Nanobody variants against an Acinetobacter Lcl C-terminal domain-containing protein

The target is an Lcl C-terminal domain-containing protein from Acinetobacter: MKASYNALLITVMSTLLAHTTYAQTCNSQIKKVVPDTRYQIVEGSNGSEVKDIKTGLIWQRCSVGQMWANNQCYGTPQSYTWSEALQKTKALGNSYRLPNVKELQTLVEEACISPAINETIFPTTAINDYWSSSPKTSDNRYAWSVNFEEGTVNSDSIYYKTAKKFNVRAVRNSN

The starting nanobody, numbered sequentially along its chain, is: DVQLVESGGGLVQPGGSLRLSCAASESIFINNAMAWYRQGPGEQRELVAVILTTGIAAYADSVKGRFTISRDNAKNMVYLLMSNLRPEDTAVYYCNRNDKEPWGQGTQVTVSS

Structure prediction before any mutation:
């Protein structure tokens, strides 16, 4: 049954979406904030982790739910409630965790949209909200996200922790 | 016409082994990376292992060192050899080309003491 959906989607929607709708758009008149040179491949990670040389943070290049192979992220970025996001990042081990909103914002490439991130370093980043570990200061039932369509964080970036499932990127401190 | 058929599941004791098989139609298998997914009770389906057409494989951290994915390109088959099984490996296992329809019925693996 679903082969028809995928085939039809691929023929009509995927061809157009893969080539036009989901392609990153960058403004060449804006200097990139997070160029390739900001990141160093972590030795021993088989290319799966990068260190941001400005912050010292180490990031997984794939979203949680994907798998790093052959310099690519395979699979679909998986979405989680906020509590699941905390659990899944901790379950990765190696001191991985959900980034706070300030840390997550450091990934935003202001020169680009769809997604607003360095796609060479973070391939197949979802054009969607990613959870941060930061609760809303005045109401702990809510937490901040960053939407990587445009990289925005404003009053519309706060969501009830149990009502939304968002994507996740794991971070750890350098050793 | 388009088929994915998983088999080889069953009931096994902790520490045991199972070998899962996936027969895929040519249109699903040819020129595609193939993967195994699993879905435990009340959980989302999660990617367990992937194997590229070249034979390069990658694994979720939870199964690394215990599971081995392989493929037979001549027969359009994908396999998952699972060793040292744990209760948390209990799930329905599915093969797929990259989280895309169609999905097979899956094969149940139950690890219980």
């Amino acid at each position: 049954m679903k082969a028809s959906y995928n085939a039809l989607l691929i023929t009509v929607m995927s061809t157009l979406l893969a080539h036009t709708t989901y392609a990153q758009t960058c403004n060449s008149q804006i200097k990139k904030v997070v160029p390739d040179t900001r990141y160093q491949i972590v030795e021993g990670s088989n290319g799966s982790e990068v260190k941001d040389i400005k912050t010292g943070l180490i990031w997984q290049r794939c979203s949680v739910g994907q798998m790093w192979a052959n310099n690519q992220c395979y699979g679909t970025p998986q979405s989680y409630t906020w509590s699941e996001a905390l659990q899944k990042t901790k379950a990765l081990g190696n001191s991985y965790r959900l980034p706070n909103v300030k840390e997550l914002q450091t990934l935003v490439e202001e020169a680009c949209i769809s997604p607003a991130i360095n796609e060479t370093i973070f391939p197949t980043t979802a054009i969607n909200d990613y959870w941060s570990s930061s609760p809303k200061t005045s109401d702990n039932r809510y937490a901040w996200s960053v939407n990587f369509e445009e990289g925005t964080v404003n009053s519309d970036s706060i969501y009830y922790k149990t009502a939304k499932k968002f994507n996740v990127r794991a971070v750890r401190n350098s050793n | 016409d388009v088929q994915l058929v998983e088999s080889g599941g069953g009931l096994v004791q902790p520490g045991g082994s199972l070998r899962l098989s996936c027969a895929a139609s040519e249109s699903i298998f040819i020129n595609n990376a193939m993967a195994w997914y699993r879905q435990g009770p009340g959980e989302q389906r999660e990617l367990v292992a992937v194997i590229l057409t070249t034979g390069i494989a990658a694994y979720a951290d939870s199964v690394k060192g215990r599971f081995t994915i392989s493929r037979d390109n001549a027969k359009n088959m994908v396999y998952l050899l699972m060793s040292n099984l744990r209760p948390e490996d209990t799930a329905v296992y599915y093969c797929n080309r990259n989280d895309k329809e169609p999905w097979g019925q899956g094969t149940q693996v139950t690890v219980s003491s």

All structures and changes in binding described here are computed, not measured.

The first variant makes V50->P and L52->N in the binder's CDR2. V50 grazes the target's M67, while L52 rests against its N70 and Y74. Introducing the pair is predicted to lower affinity, so the starting design remains the current lead. The variant has no reliable placement on the target. Proline may distort the backbone, and asparagine offers the Y74 ring less nonpolar surface than leucine.

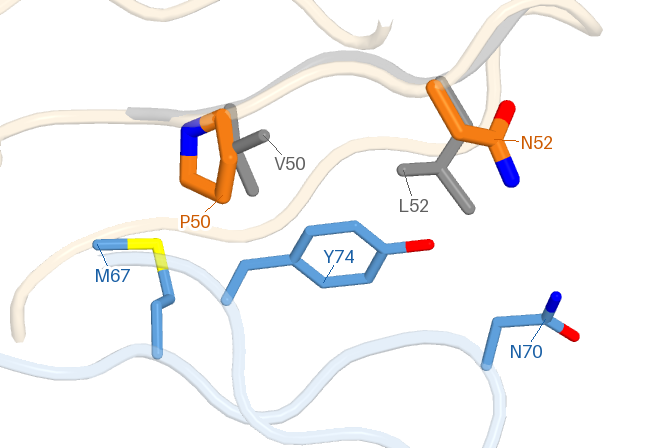
V50->P and L52->N are laid onto the earlier design's pose near target M67, N70 and Y74, with old side chains gray, new ones orange and target residues blue. Here and below, any dashes link polar atoms that lie close in one sampled model; some don't hold up in repeat predictions, and the text doesn't count them.

V50->P now comes with L52->I, at the same positions beside the target's M67, N70 and Y74. The computed result is weaker binding, again with an uncertain placement. Keeping position 52 hydrophobic is not enough, which casts suspicion on the shared proline, although isoleucine's branching near the backbone could also fit poorly.

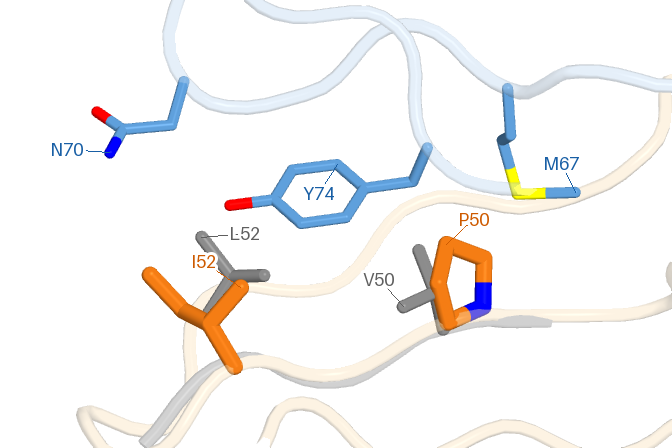
L52->I and V50->P are laid onto the earlier design's pose beside target M67, N70 and Y74.

Next, V50->G removes the side chain that brushes the target's M67, and E101->F changes a CDR3 residue with no lasting target contact. This variant is predicted to bind worse, and its position is unresolved. Glycine may leave a gap and loosen the backbone, but its effect cannot be separated from the phenylalanine's.

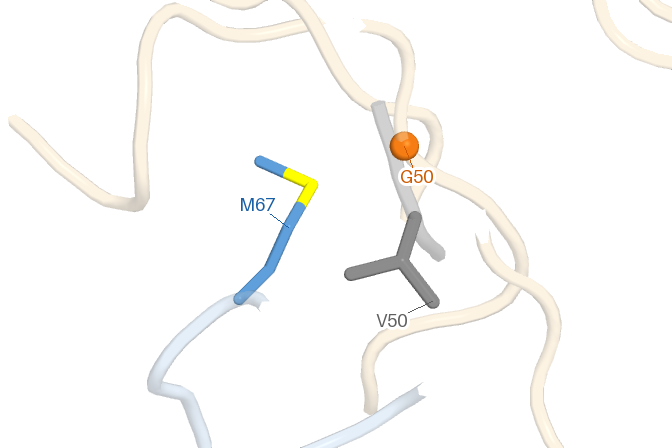
V50->G is shown with target M67.

V50->M lengthens that same side chain, together with E101->N and P102->L at CDR3 positions that make no steady contact. This binder is expected to underperform the current lead, and no dependable complex emerges. Valine may simply be the right size for position 50, though every replacement of it has come with other changes.

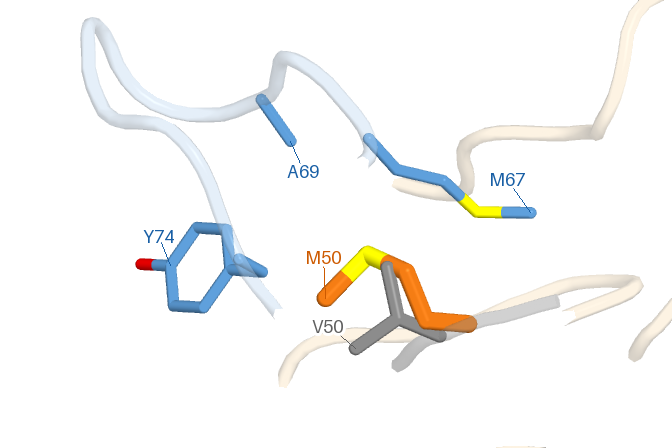
V50->M is shown with target M67, A69 and Y74.

L52->F and A58->V enlarge two CDR2 residues, the first lying against the target's N70 and Y74 and the second against its M67. Introducing them decreases predicted affinity and leaves the binding geometry in doubt. Either could crowd the interface, and this variant cannot tell us which.

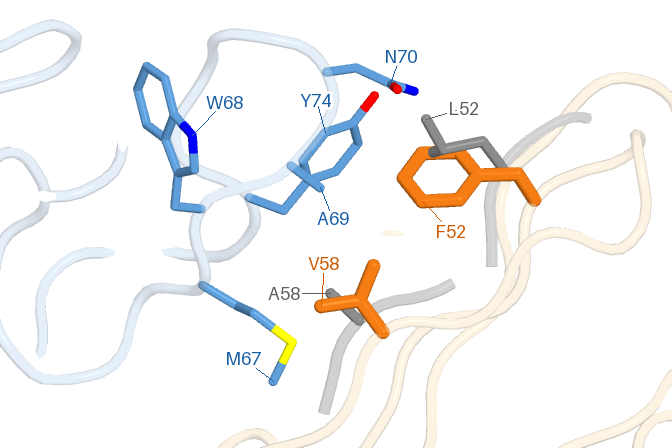
L52->F and A58->V are shown with target M67, W68, A69, N70 and Y74.

The binder's CDR3 is altered by D99->H and K100->N. D99 leans on the target's T76 and hydrogen-bonds to it, whereas K100 has no regular partner. The modelled grip loosens, with no trustworthy placement. A plausible cause is losing the compact carboxylate, a good acceptor for a threonine hydroxyl.

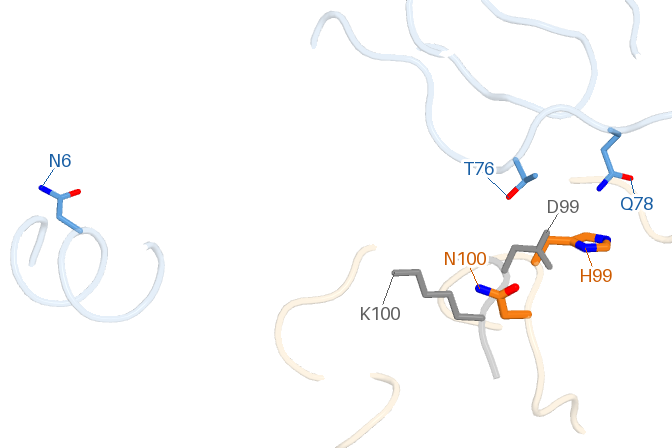
D99->H and K100->N are shown with target N6, T76 and Q78.

L52->Y replaces the leucine against the target's N70 and Y74, while P102->L replaces a proline with no steady contact. Introducing both lowers predicted affinity, and the model cannot settle where the binder sits. Tyrosine's hydroxyl might lack a partner, or CDR3 might miss the rigidity of proline.

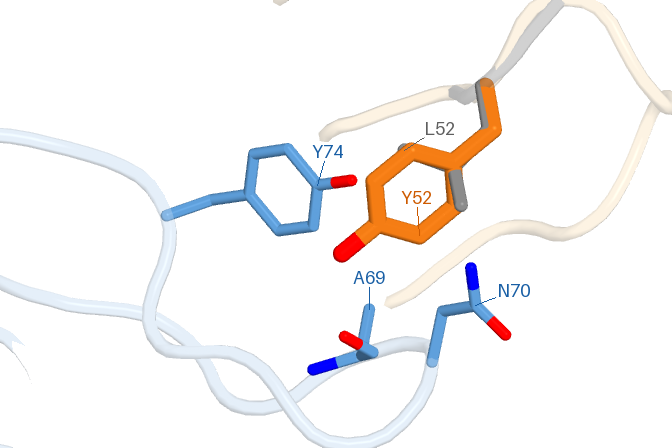
L52->Y is laid onto the earlier design's pose with target A69, N70 and Y74.

L52->K puts a charge in place of that leucine, and K100->M removes one from a CDR3 position without a stable contact. Binding is computed to be weaker, and the arrangement is uncertain. Burying lysine's charge against the target's N70 and Y74 would be costly, which may account for the loss.

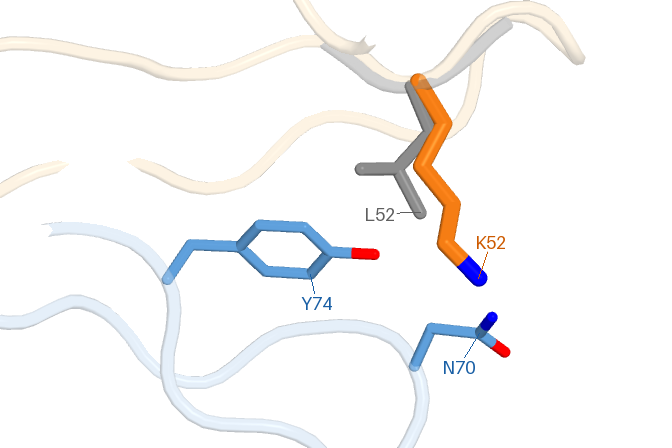
L52->K is laid onto the earlier design's pose with target N70 and Y74.

Y59->F takes the hydroxyl off a CDR2 residue that only skims the target's M67, and E101->S shortens a residue with no persistent contact. This variant probably binds worse, by the prediction, and it lacks a credible placement. The old contacts do not explain why.

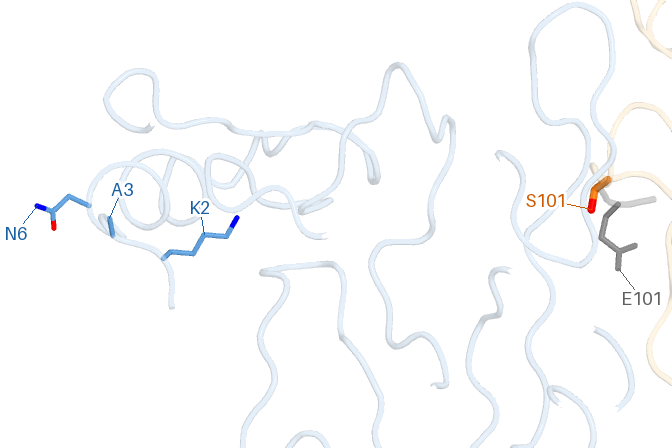
E101->S is shown with target K2, A3 and N6.

T53->I in CDR2 and E101->T in CDR3 both replace residues that have no steady hold on the target. This binder is predicted to fall short of the current lead, still the starting design. Its position is unresolved and the contacts offer no explanation, although every variant lacking E101 has fared worse.

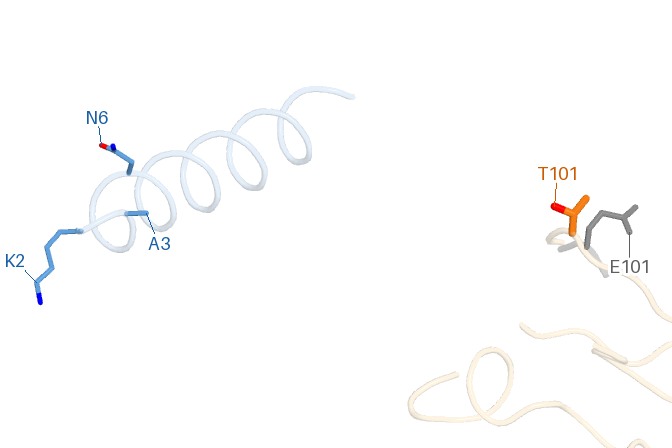
E101->T is shown with target K2, A3 and N6.

The next variant combines N31->G and A35->D in CDR1 with L52->F. Neither N31 nor A35 engages the target consistently, while L52 lies against its N70 and Y74. Introducing the three greatly increases predicted affinity, and this becomes the current lead. D35 now presses against Y74 and hydrogen-bonds to it, presumably through the tyrosine hydroxyl. F52 keeps the leucine's partners and also reaches the target's A69, while G31 makes no steady contact. Elsewhere, the binder's A58 gains contact with A69, and its N98 loses a hydrogen bond to the backbone of target G75.

The likely gain is a better enclosure of Y74, with a polar partner for its tip and a broad nonpolar neighbor for its ring. No single replacement can take the credit. Since L52->F lost when paired with A58->V, its value may depend on the surrounding residues.

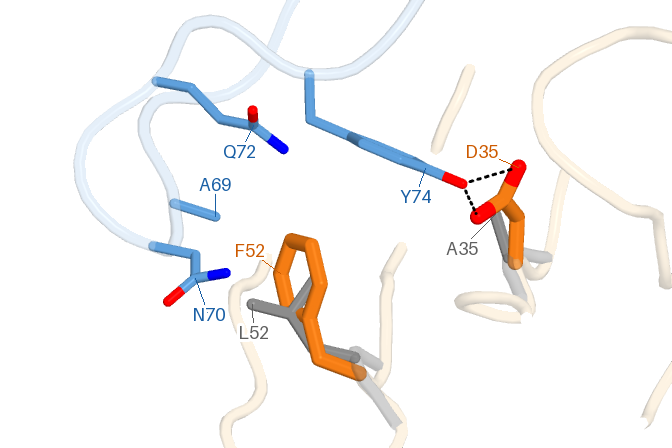
L52->F and A35->D are shown with target A69, N70, Q72 and Y74.

On this new background come A58->P and Y59->L. A58 sits against the target's M67 and A69, and Y59 just brushes M67. The computed binding is far weaker, with no reliable placement. Proline removes a backbone NH and restricts the chain, so it may disrupt a close fit. Both variants that enlarge A58 have lost, though neither changes it alone.

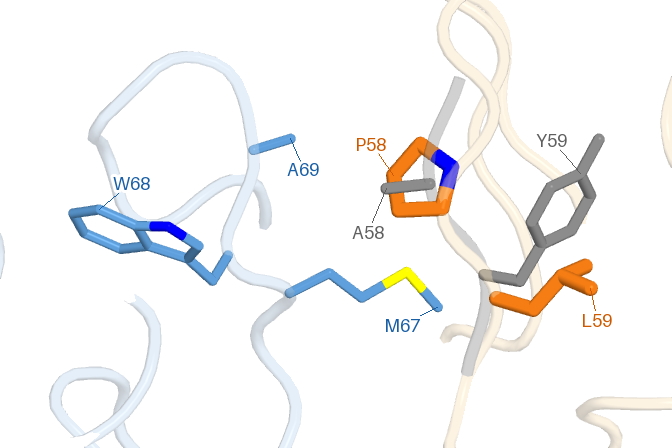
A58->P and Y59->L are shown with target M67, W68 and A69.

A33->P and D35->A change two CDR1 residues that touch the target's Y74, with D35 also hydrogen-bonding to it. The variant is predicted to bind worse. P33 and A35 both still touch Y74, and the backbone of the binder's R97 gains a hydrogen bond to it, but alanine cannot supply the bond that aspartate made. That loss is the likeliest reason, suggesting that nonpolar contact alone serves position 35 less well.

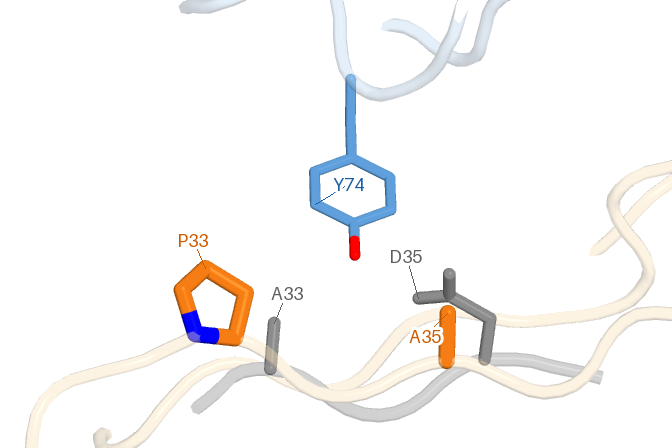
D35->A and A33->P are shown with target Y74.

I56->L changes a CDR2 residue that grazes the target's N70, and D99->G removes the side chain hydrogen-bonded to its T76. This binder is expected to underperform the current lead. L56 makes fuller contact with N70, but G99 has no steady contact at all. The extra packing apparently fails to repay the lost bond and a more flexible CDR3, in keeping with the earlier loss when D99 became histidine.

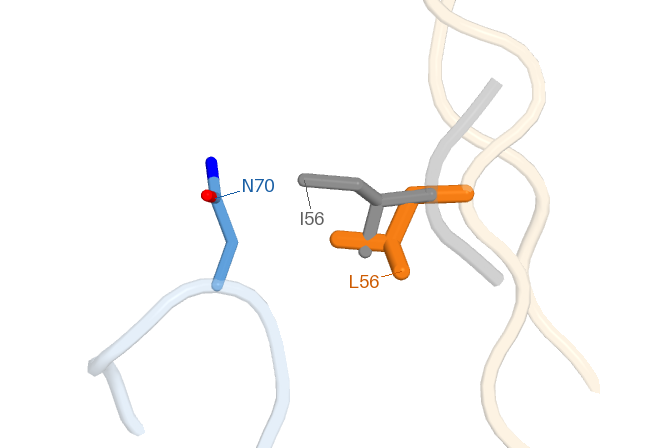
I56->L is shown with target N70.

A33->P is now paired with Y59->L, replacing the alanine against the target's Y74 and the tyrosine at the edge of its M67. Introducing them increases predicted affinity, and both are carried into the current lead. P33 still meets Y74 and L59 still only skims M67, so the contacts do not explain the gain. Proline may stiffen CDR1 while offering its ring to the tyrosine. Each replacement appeared earlier in a losing pair, which points to their former partners, D35->A and A58->P, as the harmful changes.

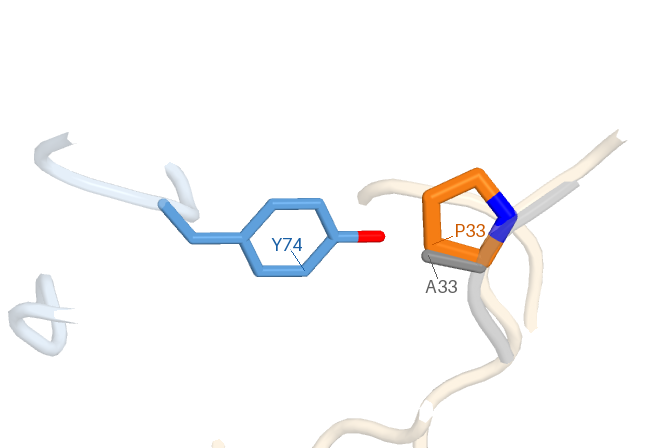
A33->P is shown with target Y74.

The binder is next altered by F52->L, L59->I and N98->K. F52 spans the target's A69, N70 and Y74, L59 grazes its M67, and N98 now rests against Y74. The predicted grip loosens greatly, and no convincing complex remains. Returning to leucine may give up the reach to A69, while lysine brings a long, charged side chain beside Y74. The three effects cannot be separated.

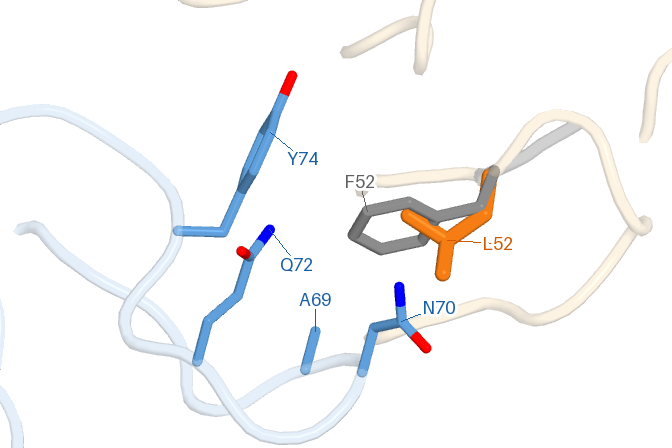
F52->L is laid onto the earlier design's pose with target A69, N70, Q72 and Y74.

I30->S in CDR1 and T53->P in CDR2 replace residues with no lasting target contact. Introducing them raises predicted affinity, and this variant becomes the current lead. Neither new residue makes a steady contact, so any explanation is indirect. Proline could steady the loop next to F52, and serine could suit an exposed position better than isoleucine.

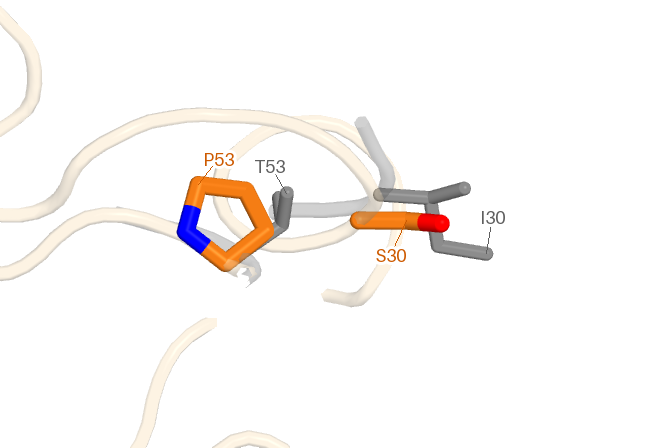
I30->S and T53->P are shown, with no target residue close enough to be drawn.

P33->I, F52->I and N98->F change three binder residues that all touch the target's Y74, with F52 also covering its A69 and N70. The computed binding is much weaker and the placement unreliable, so the current lead stands. All three new side chains are hydrophobic, which suggests that shape matters here: two grow and may crowd Y74, while position 52 loses its flat ring.

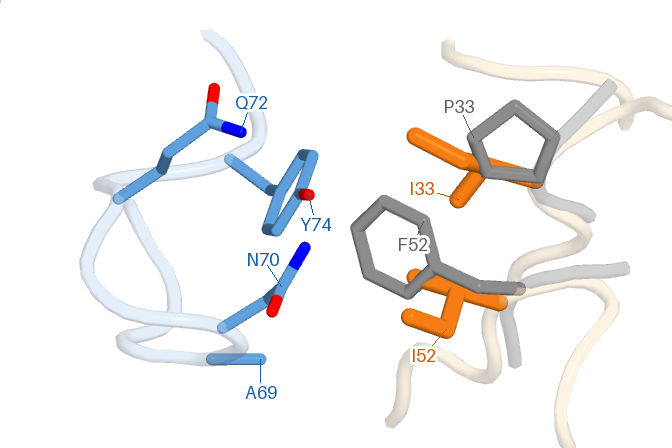
F52->I and P33->I are shown with target A69, N70, Q72 and Y74.

The best design overall carries I30->S, N31->G, A33->P, A35->D, L52->F, T53->P and Y59->L. It is predicted to bind far better than the start, with moderate confidence in the modelled interface. Its sequence is: DVQLVESGGGLVQPGGSLRLSCAASESIFSGNPMDWYRQGPGEQRELVAVIFPTGIAALADSVKGRFTISRDNAKNMVYLLMSNLRPEDTAVYYCNRNDKEPWGQGTQVTVSS

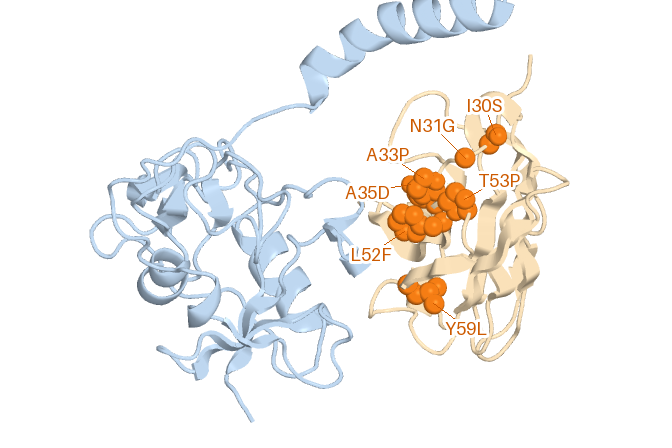
The whole final complex is shown with the target pale blue, the binder pale orange and the side chains that differ from the start as orange spheres.

The predictions favor a binder that closely surrounds the target's Y74. That means a compact proline at binder position 33, a hydrogen-bonding aspartate at 35, valine at 50, phenylalanine at 52 and a modest asparagine at 98. Alongside, binder L47 and V50 cover both Y74 and the target's M67, while F52, I56 and a small A58 supply nonpolar contact to the patch formed by target A69 and N70.

Polar contacts complete the modelled interface. Aspartate is favored at binder position 99, where it hydrogen-bonds to target T76. In the framework, Q44 bonds to target Q78 and the backbone of S79, the backbone of R45 bonds to Q78, and E46 forms a salt bridge with target K88, although no variant tests these residues.

The predictions argue against giving up D35 or D99, replacing V50, enlarging A58 or N98, or putting polar or charged side chains at 52. Proline appears welcome at 33 and 53 but not at 50 or 58. Because every variant changes several residues at once, these preferences are inferences from combinations.